Scientist: The target is a YbhB/YbcL family Raf kinase inhibitor-like protein from Methanomicrobiales, and the site is mostly loops. The binder is a 79-residue minibinder.

The target sequence, possibly a single domain, is MQNLTIEVDFDRFPPEHTCDGDNISPRIRVSGSDAPYLAVIMDDPDDPTGTFTHWLAWNIPSAGEIPMAIPPEPRISHPFAAVQGMNDYRRTGYSGPCPPRGRSHRYFIRVWGVEKRLDLPPGAERGELEDALAAAATGYGETMATYGHKKAPEVPPETARGT

The starting binder is RERVPLSEENKEEIRKFFEENEPSEALVEFLESLPEDDEEERYLKDAIKLVQEKGAPYLRKLAYNIRMYFGPQLSAEDL

Computed backbone of the complex, before any changes:
């Protein structure tokens, strides 16, 4: 496996890439891959119900970056031909961070270099993509950023009376 | 077609749901009454069915779909 370098322009998600804003996919810079294609999985391992999958995409032409605002469609033709899977919100494409109120969650952006186009239908689920990557990926890298909605401090209703 | 408008009562029930992580009976009834004319309405109605059938694991999905459909009508305080 080649070690890919994966970079985003933030260590905390700005609202434009989350459910609190435009909810568009971020620009992702990718270096170190000799493979012609990329695949992406974004996930949140901090969900109480287990790892929560936010984005599945594959057959992305390897060109040093994945541009911002990939259309959230099962099959896209712009900015390039690519295919996207079903995330854990039961939508295709990117659905940004939207954690329950509480502590911040870690969001991993995982990228594979892939030697050939994967023969998966649009809307395929994570397990199907992972099986295909096990057979065809030649590079891997990841990066992480955080996001959270903090709960209001728990304060008894009468504490405002002189504290 | 224009999305279903929120009444002030609807907004209050959504705000309570976001704070308490549990939809009221009134909110459930309202969401179940939505049409299924577009994809976002179908996503939202599927999410409420999953919460009713399978409970707490699907509350994150319901909250997300409320934001996707109704978000433009909600204030920062509501969110």
């Amino acid at each position: 496996m080649q070690n890919l370098t994966i970079e985003v322009d933030f260590d905390r998600f700005p609202p434009e890439h989350t459910c609190d804003g435009d909810n568009i996919s971020p620009r992702i810079r990718v270096s170190g891959s000799d493979a012609p294609y990329l695949a992406v999985i974004m996930d949140d391992p901090d969900d109480p119900t287990g790892t929560f999958t936010h984005w599945l995409a594959w057959n992305i032409p390897s060109a040093g970056e994945i541009p911002m605002a990939i259309p959230p469609e099962p099959r896209i033709s712009h900015p390039f031909a690519a295919v996207q899977g079903m995330n854990d919100y039961r939508r295709t494409g990117y659905s940004g961070p939207c954690p329950p109120r509480g502590r911040s969650h870690r969001y991993f952006i995982r990228v594979w270099g892939v030697e050939k186009r994967l023969d998966l239908p649009p809307g395929a689920e994570r397990g199907e993509l992972e099986d295909a990557l096990a057979a065809a990926a030649t590079g891997y890298g990841e990066t992480m950023a955080t996001y959270g909605h903090k709960k209001a401090p728990e304060v008894p209703p009468e504490t405002a009376r002189g504290t | 077609r224009e999305r279903v408008p929120l009444s002030e009562e609807n907004k209050e029930e959504i705000r309570k749901f976001f704070e308490e992580n549990e939809p009221s009976e009134a909110l459930v009834e309202f969401l179940e009454s939505l049409p299924e004319d577009d994809e976002e309405e179908r996503y939202l109605k599927d999410a409420i069915k999953l919460v009713q059938e399978k409970g707490a694991p699907y509350l994150r999905k319901l909250a997300y779909n409320i934001r996707m459909y109704f978000g433009p009508q909600l204030s920062a305080e509501d969110l």

Colleague: All structures and outcomes here are computed, with nothing measured. The binder's third and fourth helices face target residues including Cys19, Asp47, Phe52, Tyr89, Arg90 and Arg91.

Scientist: The first variant changes the binder's glutamate 39 to proline, tyrosine 43 to histidine and lysine 61 to alanine. What do the original residues touch?

Colleague: Glu39 has no stable contact, Tyr43 lies against target Arg91, and Lys61 against target Tyr89 and Arg90. The calculation strongly favors this variant, making it the current lead. His43 still meets Arg91, Ala61 keeps Tyr89, and Pro39 makes no lasting contact. Binder Leu50 and Tyr58 now reach Arg90. Removing a positive charge beside that arginine may help, though the mutations are not separated here.

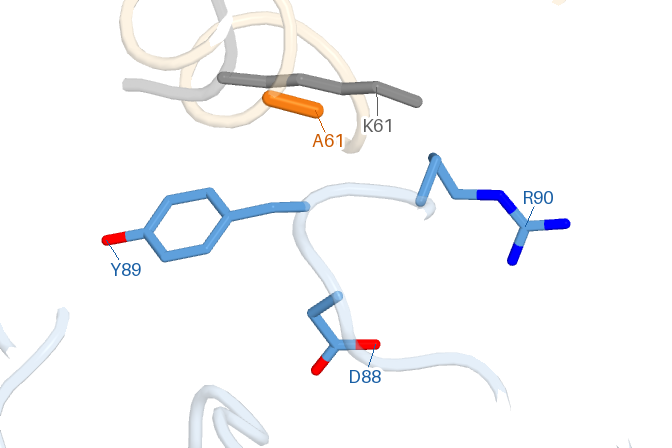
Lysine 61 to alanine near target Asp88, Tyr89 and Arg90, with the old side chain gray, the new one orange and the target blue. Here and below, any dashes link polar atoms that lie close in one sampled model; the text counts only contacts that most of the models share.

Scientist: What about leucine 50 to phenylalanine, tyrosine 64 to phenylalanine and arginine 67 to glutamate?

Colleague: Leu50 rests on target Arg90. Tyr64 hydrogen-bonds to target Asn23 and Ser95, while Arg67 pairs with target Asp20 and touches Cys19, Cys98 and His149. The combination is predicted to be highly deleterious, with no reliable placement of the binder. Losing the hydroxyl or putting an acid near Asp20 could each contribute.

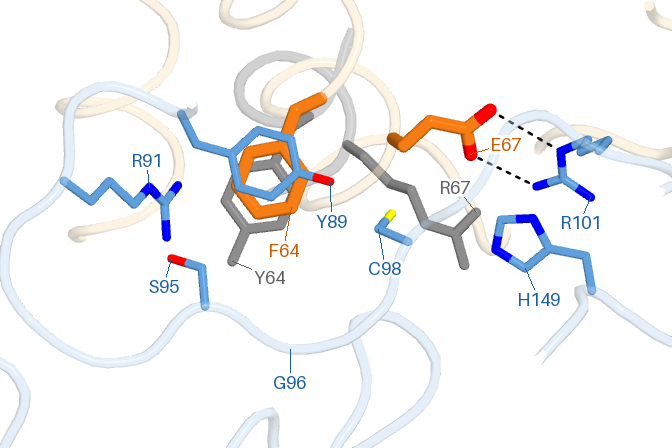
Tyrosine 64 to phenylalanine and arginine 67 to glutamate, with target Tyr89, Ser95, Cys98 and His149.

Scientist: And glutamate 19 to alanine, arginine 67 to leucine and methionine 68 to glutamine?

Colleague: Binder Glu19 has no persistent contact, Arg67 has its Asp20 salt bridge, and Met68 lies on target Cys19 and Arg91. This is strongly disfavored by the calculation. Leu67 only grazes Cys98, and Gln68 brushes Cys19, Asn23 and Arg91. The lost charge pair and looser packing may share the blame.

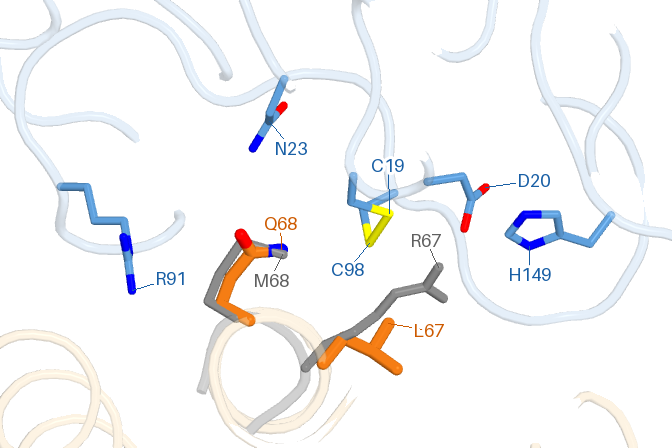
Arginine 67 to leucine and methionine 68 to glutamine, with target Cys19, Asp20, Arg91 and Cys98.

Scientist: How does arginine 60 to lysine fare alone?

Colleague: Arg60 forms salt bridges with target Asp44 and Asp47 and leans on Phe52. The swap is predicted to be about neutral, so the current lead stays. Lys60 retains Asp47 and Phe52, suggesting that a long, positive side chain suffices even without the Asp44 bridge.

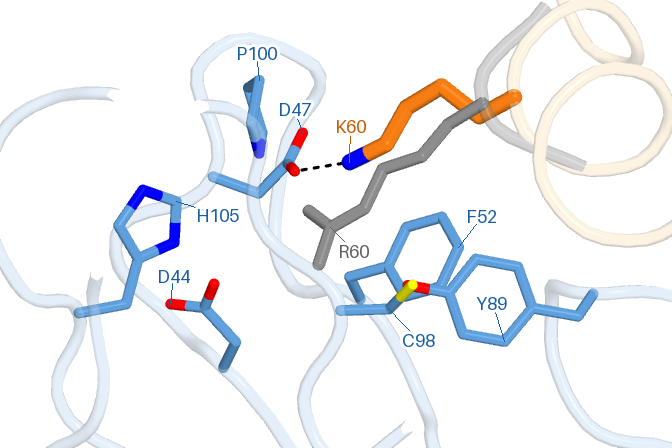
Arginine 60 to lysine, with target Asp44, Asp47 and Phe52.

Scientist: And glutamate 40 to leucine?

Colleague: Glu40 makes a salt bridge to target Arg91. The calculation disfavors leucine heavily. It scarcely reaches Arg91, and binder Met68 also loses its hold there. The acid probably helps position that arginine for neighboring contacts.

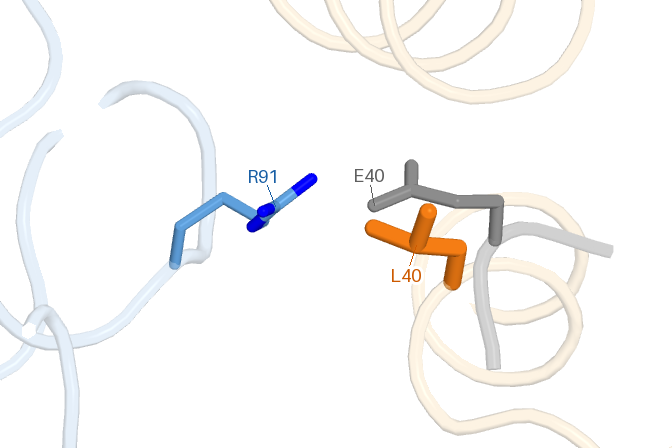
Glutamate 40 to leucine beside target Arg91.

Scientist: Next come asparagine 65 to lysine, aspartate 78 to glutamate and leucine 79 to tyrosine.

Colleague: Asn65 hydrogen-bonds to target Arg91 and the Tyr89 backbone. In the binder's tail, Asp78 skims target Arg101 and Leu79 makes a backbone hydrogen bond with it. Together the mutations are predicted to be very deleterious, and the binding arrangement becomes uncertain. Lysine near Arg91 could be repulsive, but the tail changes may matter too.

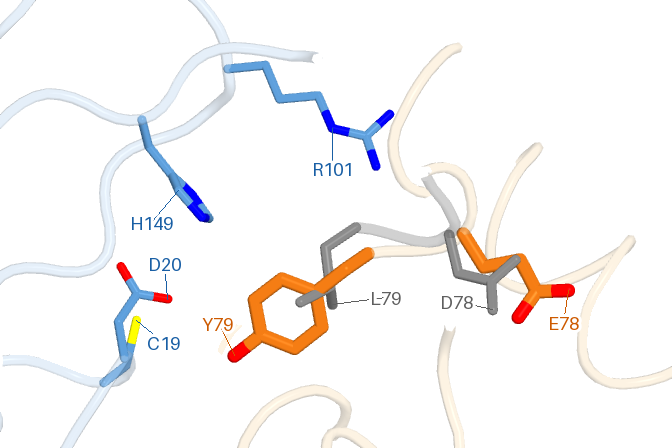
Leucine 79 to tyrosine and aspartate 78 to glutamate, laid onto the earlier pose, with target Cys19, Asp20, Arg101 and His149.

Scientist: What happens with glutamate 40 to phenylalanine, leucine 50 to threonine and methionine 68 to glutamine?

Colleague: Glu40 and Met68 both engage target Arg91, and Leu50 meets Arg90. The variant is sharply disfavored by the calculation. The binder shifts, with Phe40 against target Cys19 and Asn23, and Gln68 touching Tyr89 and hydrogen-bonding to Arg91. Neither Thr50 nor binder Tyr58 holds Arg90. The new contacts apparently cannot replace the lost salt bridge and packing.

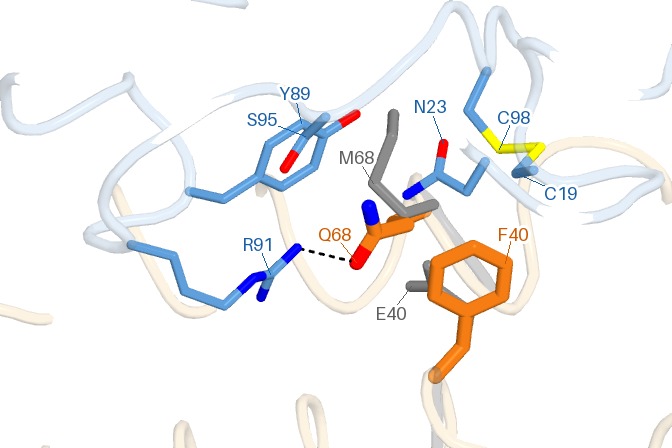
Methionine 68 to glutamine and glutamate 40 to phenylalanine, with the old binder laid onto the new pose near target Cys19, Asn23, Tyr89 and Arg91.

Scientist: Take tyrosine 64 to lysine.

Colleague: Besides bonding to Asn23 and Ser95, Tyr64 nestles among target Tyr89, Arg91, Ser95 and Cys98. Lysine is predicted to be deleterious. The binder moves, and Lys64 pairs with target Asp47 and touches Phe52 and Tyr89, while binder Arg60 loses its salt bridges. Lysine seems to compete for Arg60's partner while giving up the tyrosine's hydrogen bonds.

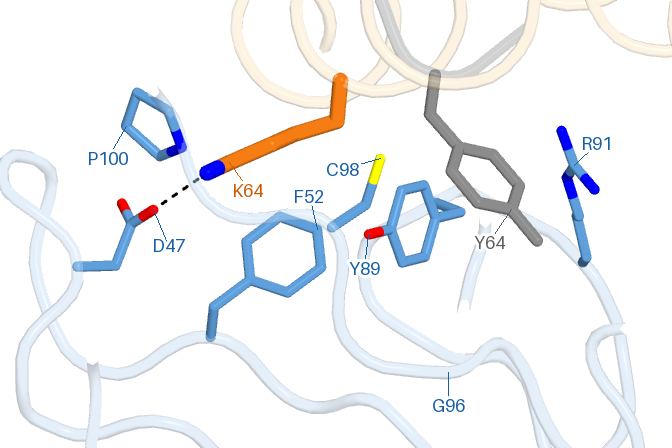
Tyrosine 64 to lysine, with target Asp47, Phe52, Tyr89 and Cys98.

Scientist: And arginine 60 to aspartate?

Colleague: That replaces the partner of target Asp44, Asp47 and Phe52, and the calculation disfavors it. Asp60 sits near Asp47, and the binder shifts. Since lysine is tolerated, charge reversal is the likely cause, perhaps along with shorter reach.

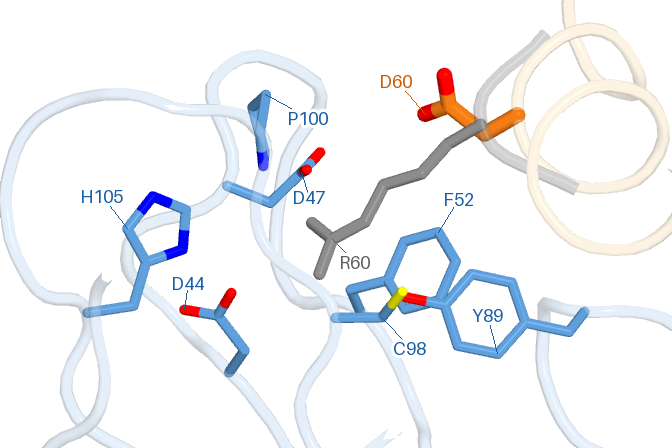
Arginine 60 to aspartate, with target Asp44, Asp47 and Phe52.

Scientist: How about tyrosine 64 to leucine?

Colleague: Tyr64 offers both ring packing and bonds to target Asn23 and Ser95. The mutation is predicted to be severely deleterious. Leu64 keeps only Tyr89 and Cys98, and binder Asn65 loses its bond to the Tyr89 backbone. Hydrophobic bulk alone seems insufficient here.

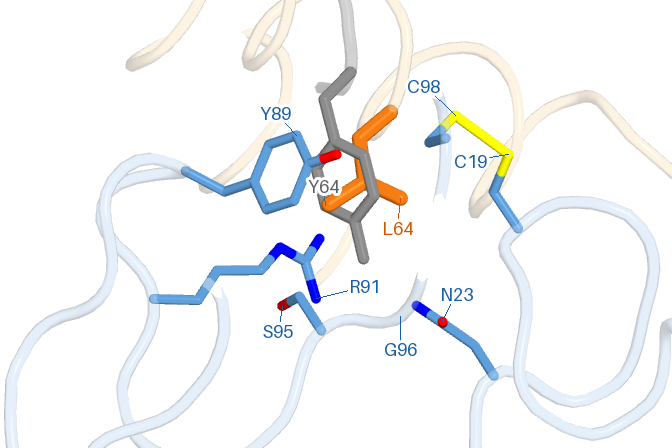
Tyrosine 64 to leucine, with target Asn23, Tyr89, Ser95 and Cys98.

Scientist: What does glutamate 40 to arginine do?

Colleague: Glu40 is the charge partner of target Arg91, and its replacement is disfavored by the calculation. Arg40 finds no stable contact, so the missing salt bridge again looks responsible. The contacts don't explain why leucine costs more.

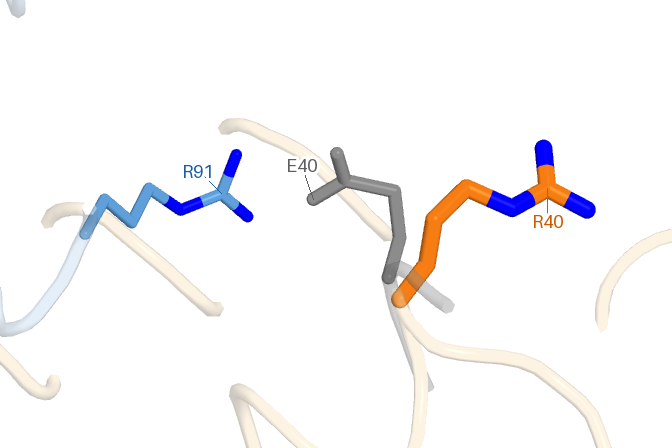
Glutamate 40 to arginine beside target Arg91.

Scientist: Suppose we combine glutamate 40 to asparagine, leucine 50 to alanine and aspartate 78 to glutamate.

Colleague: The originals pair with target Arg91, rest on Arg90 and graze Arg101, respectively. This set is predicted to be deleterious. Asn40 hydrogen-bonds to Arg91, while Ala50 and Glu78 have no lasting contacts. A neutral hydrogen bond may be a poorer substitute for the salt bridge, though lost Arg90 packing could also count.

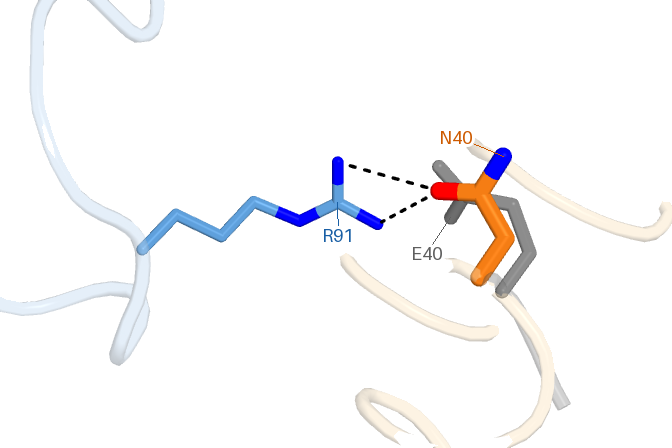
Glutamate 40 to asparagine beside target Arg91.

Scientist: And glutamate 40 to serine, arginine 60 to tyrosine and glutamate 77 to aspartate?

Colleague: Glu40 bridges to target Arg91, Arg60 to Asp44 and Asp47, and Glu77 lightly touches Arg101. The calculation strongly disfavors the variant and cannot place it with confidence. Removing charge pairs from both helices is a plausible cause.

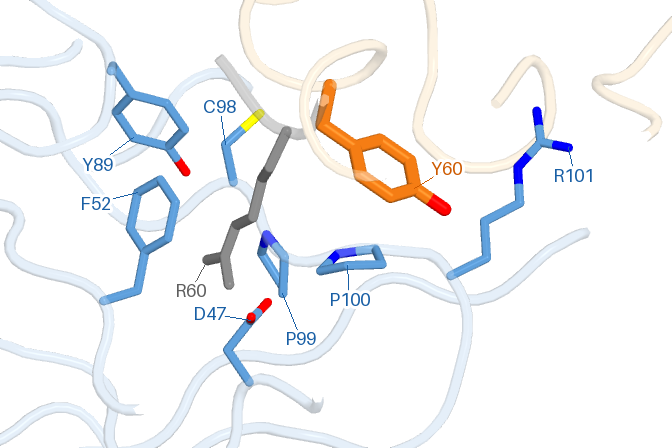
Arginine 60 to tyrosine, laid onto the earlier pose, with target Asp47, Phe52 and Tyr89.

Scientist: Then glutamate 40 to aspartate, tyrosine 58 to threonine and arginine 67 to alanine?

Colleague: Glu40 pairs with target Arg91, Tyr58 lies along Arg90, and Arg67 pairs with Asp20. The trio is predicted to be highly deleterious, with no trustworthy model of the complex. All the side chains get shorter and may fall out of reach, so aspartate alone cannot be judged.

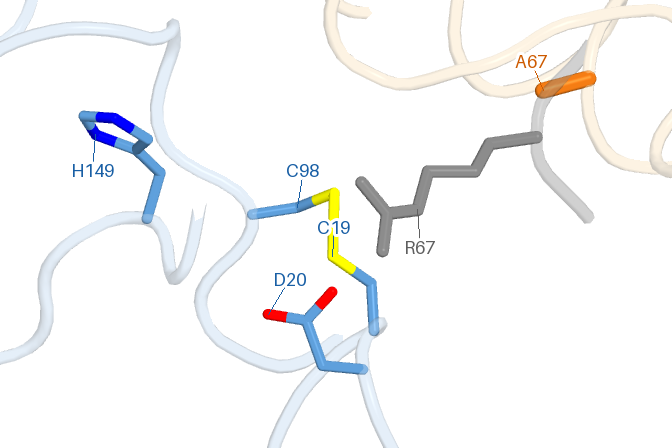
Arginine 67 to alanine, with target Cys19, Asp20, Cys98 and His149.

Scientist: What about histidine 43 to tyrosine?

Colleague: His43 sits against target Arg91. Restoring the starting tyrosine is predicted to be beneficial, and this becomes the current lead. Tyr43 also lies on Arg91, and binder Arg60 gains a hydrogen bond to target Tyr89. The larger ring may cover the arginine better, although the contacts don't settle that.

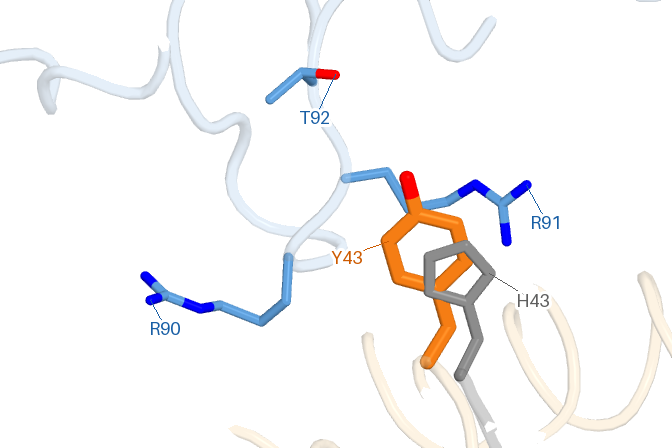
Histidine 43 to tyrosine, with target Arg90, Arg91 and Thr92.

Scientist: Which design is best overall?

Colleague: That last variant, which the calculation strongly favors over the start and models with a confident interface. It carries only glutamate 39 to proline and lysine 61 to alanine. Ala61 is the likelier contributor because it touches the target, but neither appears alone.

Its sequence is RERVPLSEENKEEIRKFFEENEPSEALVEFLESLPEDDPEERYLKDAIKLVQEKGAPYLRALAYNIRMYFGPQLSAEDL

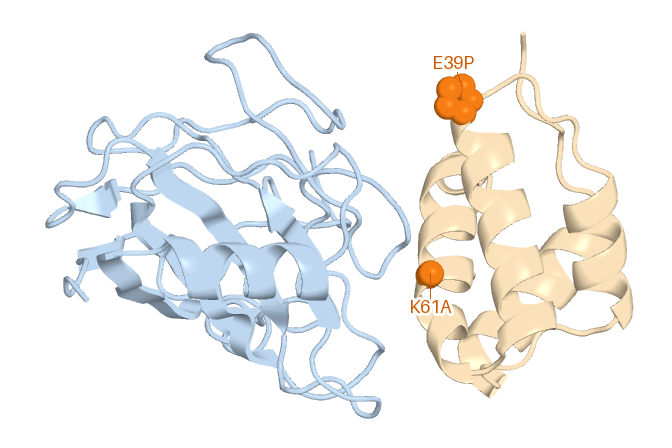
The whole final complex, with the target pale blue, the binder pale orange and side chains differing from the start as orange spheres.

Scientist: So what does this target want from a binder?

Colleague: The predictions favor glutamate at binder position 40 and tyrosine at 43, both engaging target Arg91. They favor a long, positive side chain at 60 for target Asp47 and Phe52, and tyrosine at 64 to pack against target Tyr89 and Cys98 while bonding to Asn23 and Ser95.

Evidence elsewhere comes from combined mutations. It supports a small, uncharged residue at 61, with Leu50 and Tyr58 covering target Arg90, Asn65 and Met68 meeting target Arg91, and Arg67 pairing with target Asp20. The predictions argue against losing the acid at 40, placing an acid at 60, or trading Tyr64 for leucine or lysine, and more tentatively against positive charge close to target Arg90 and Arg91.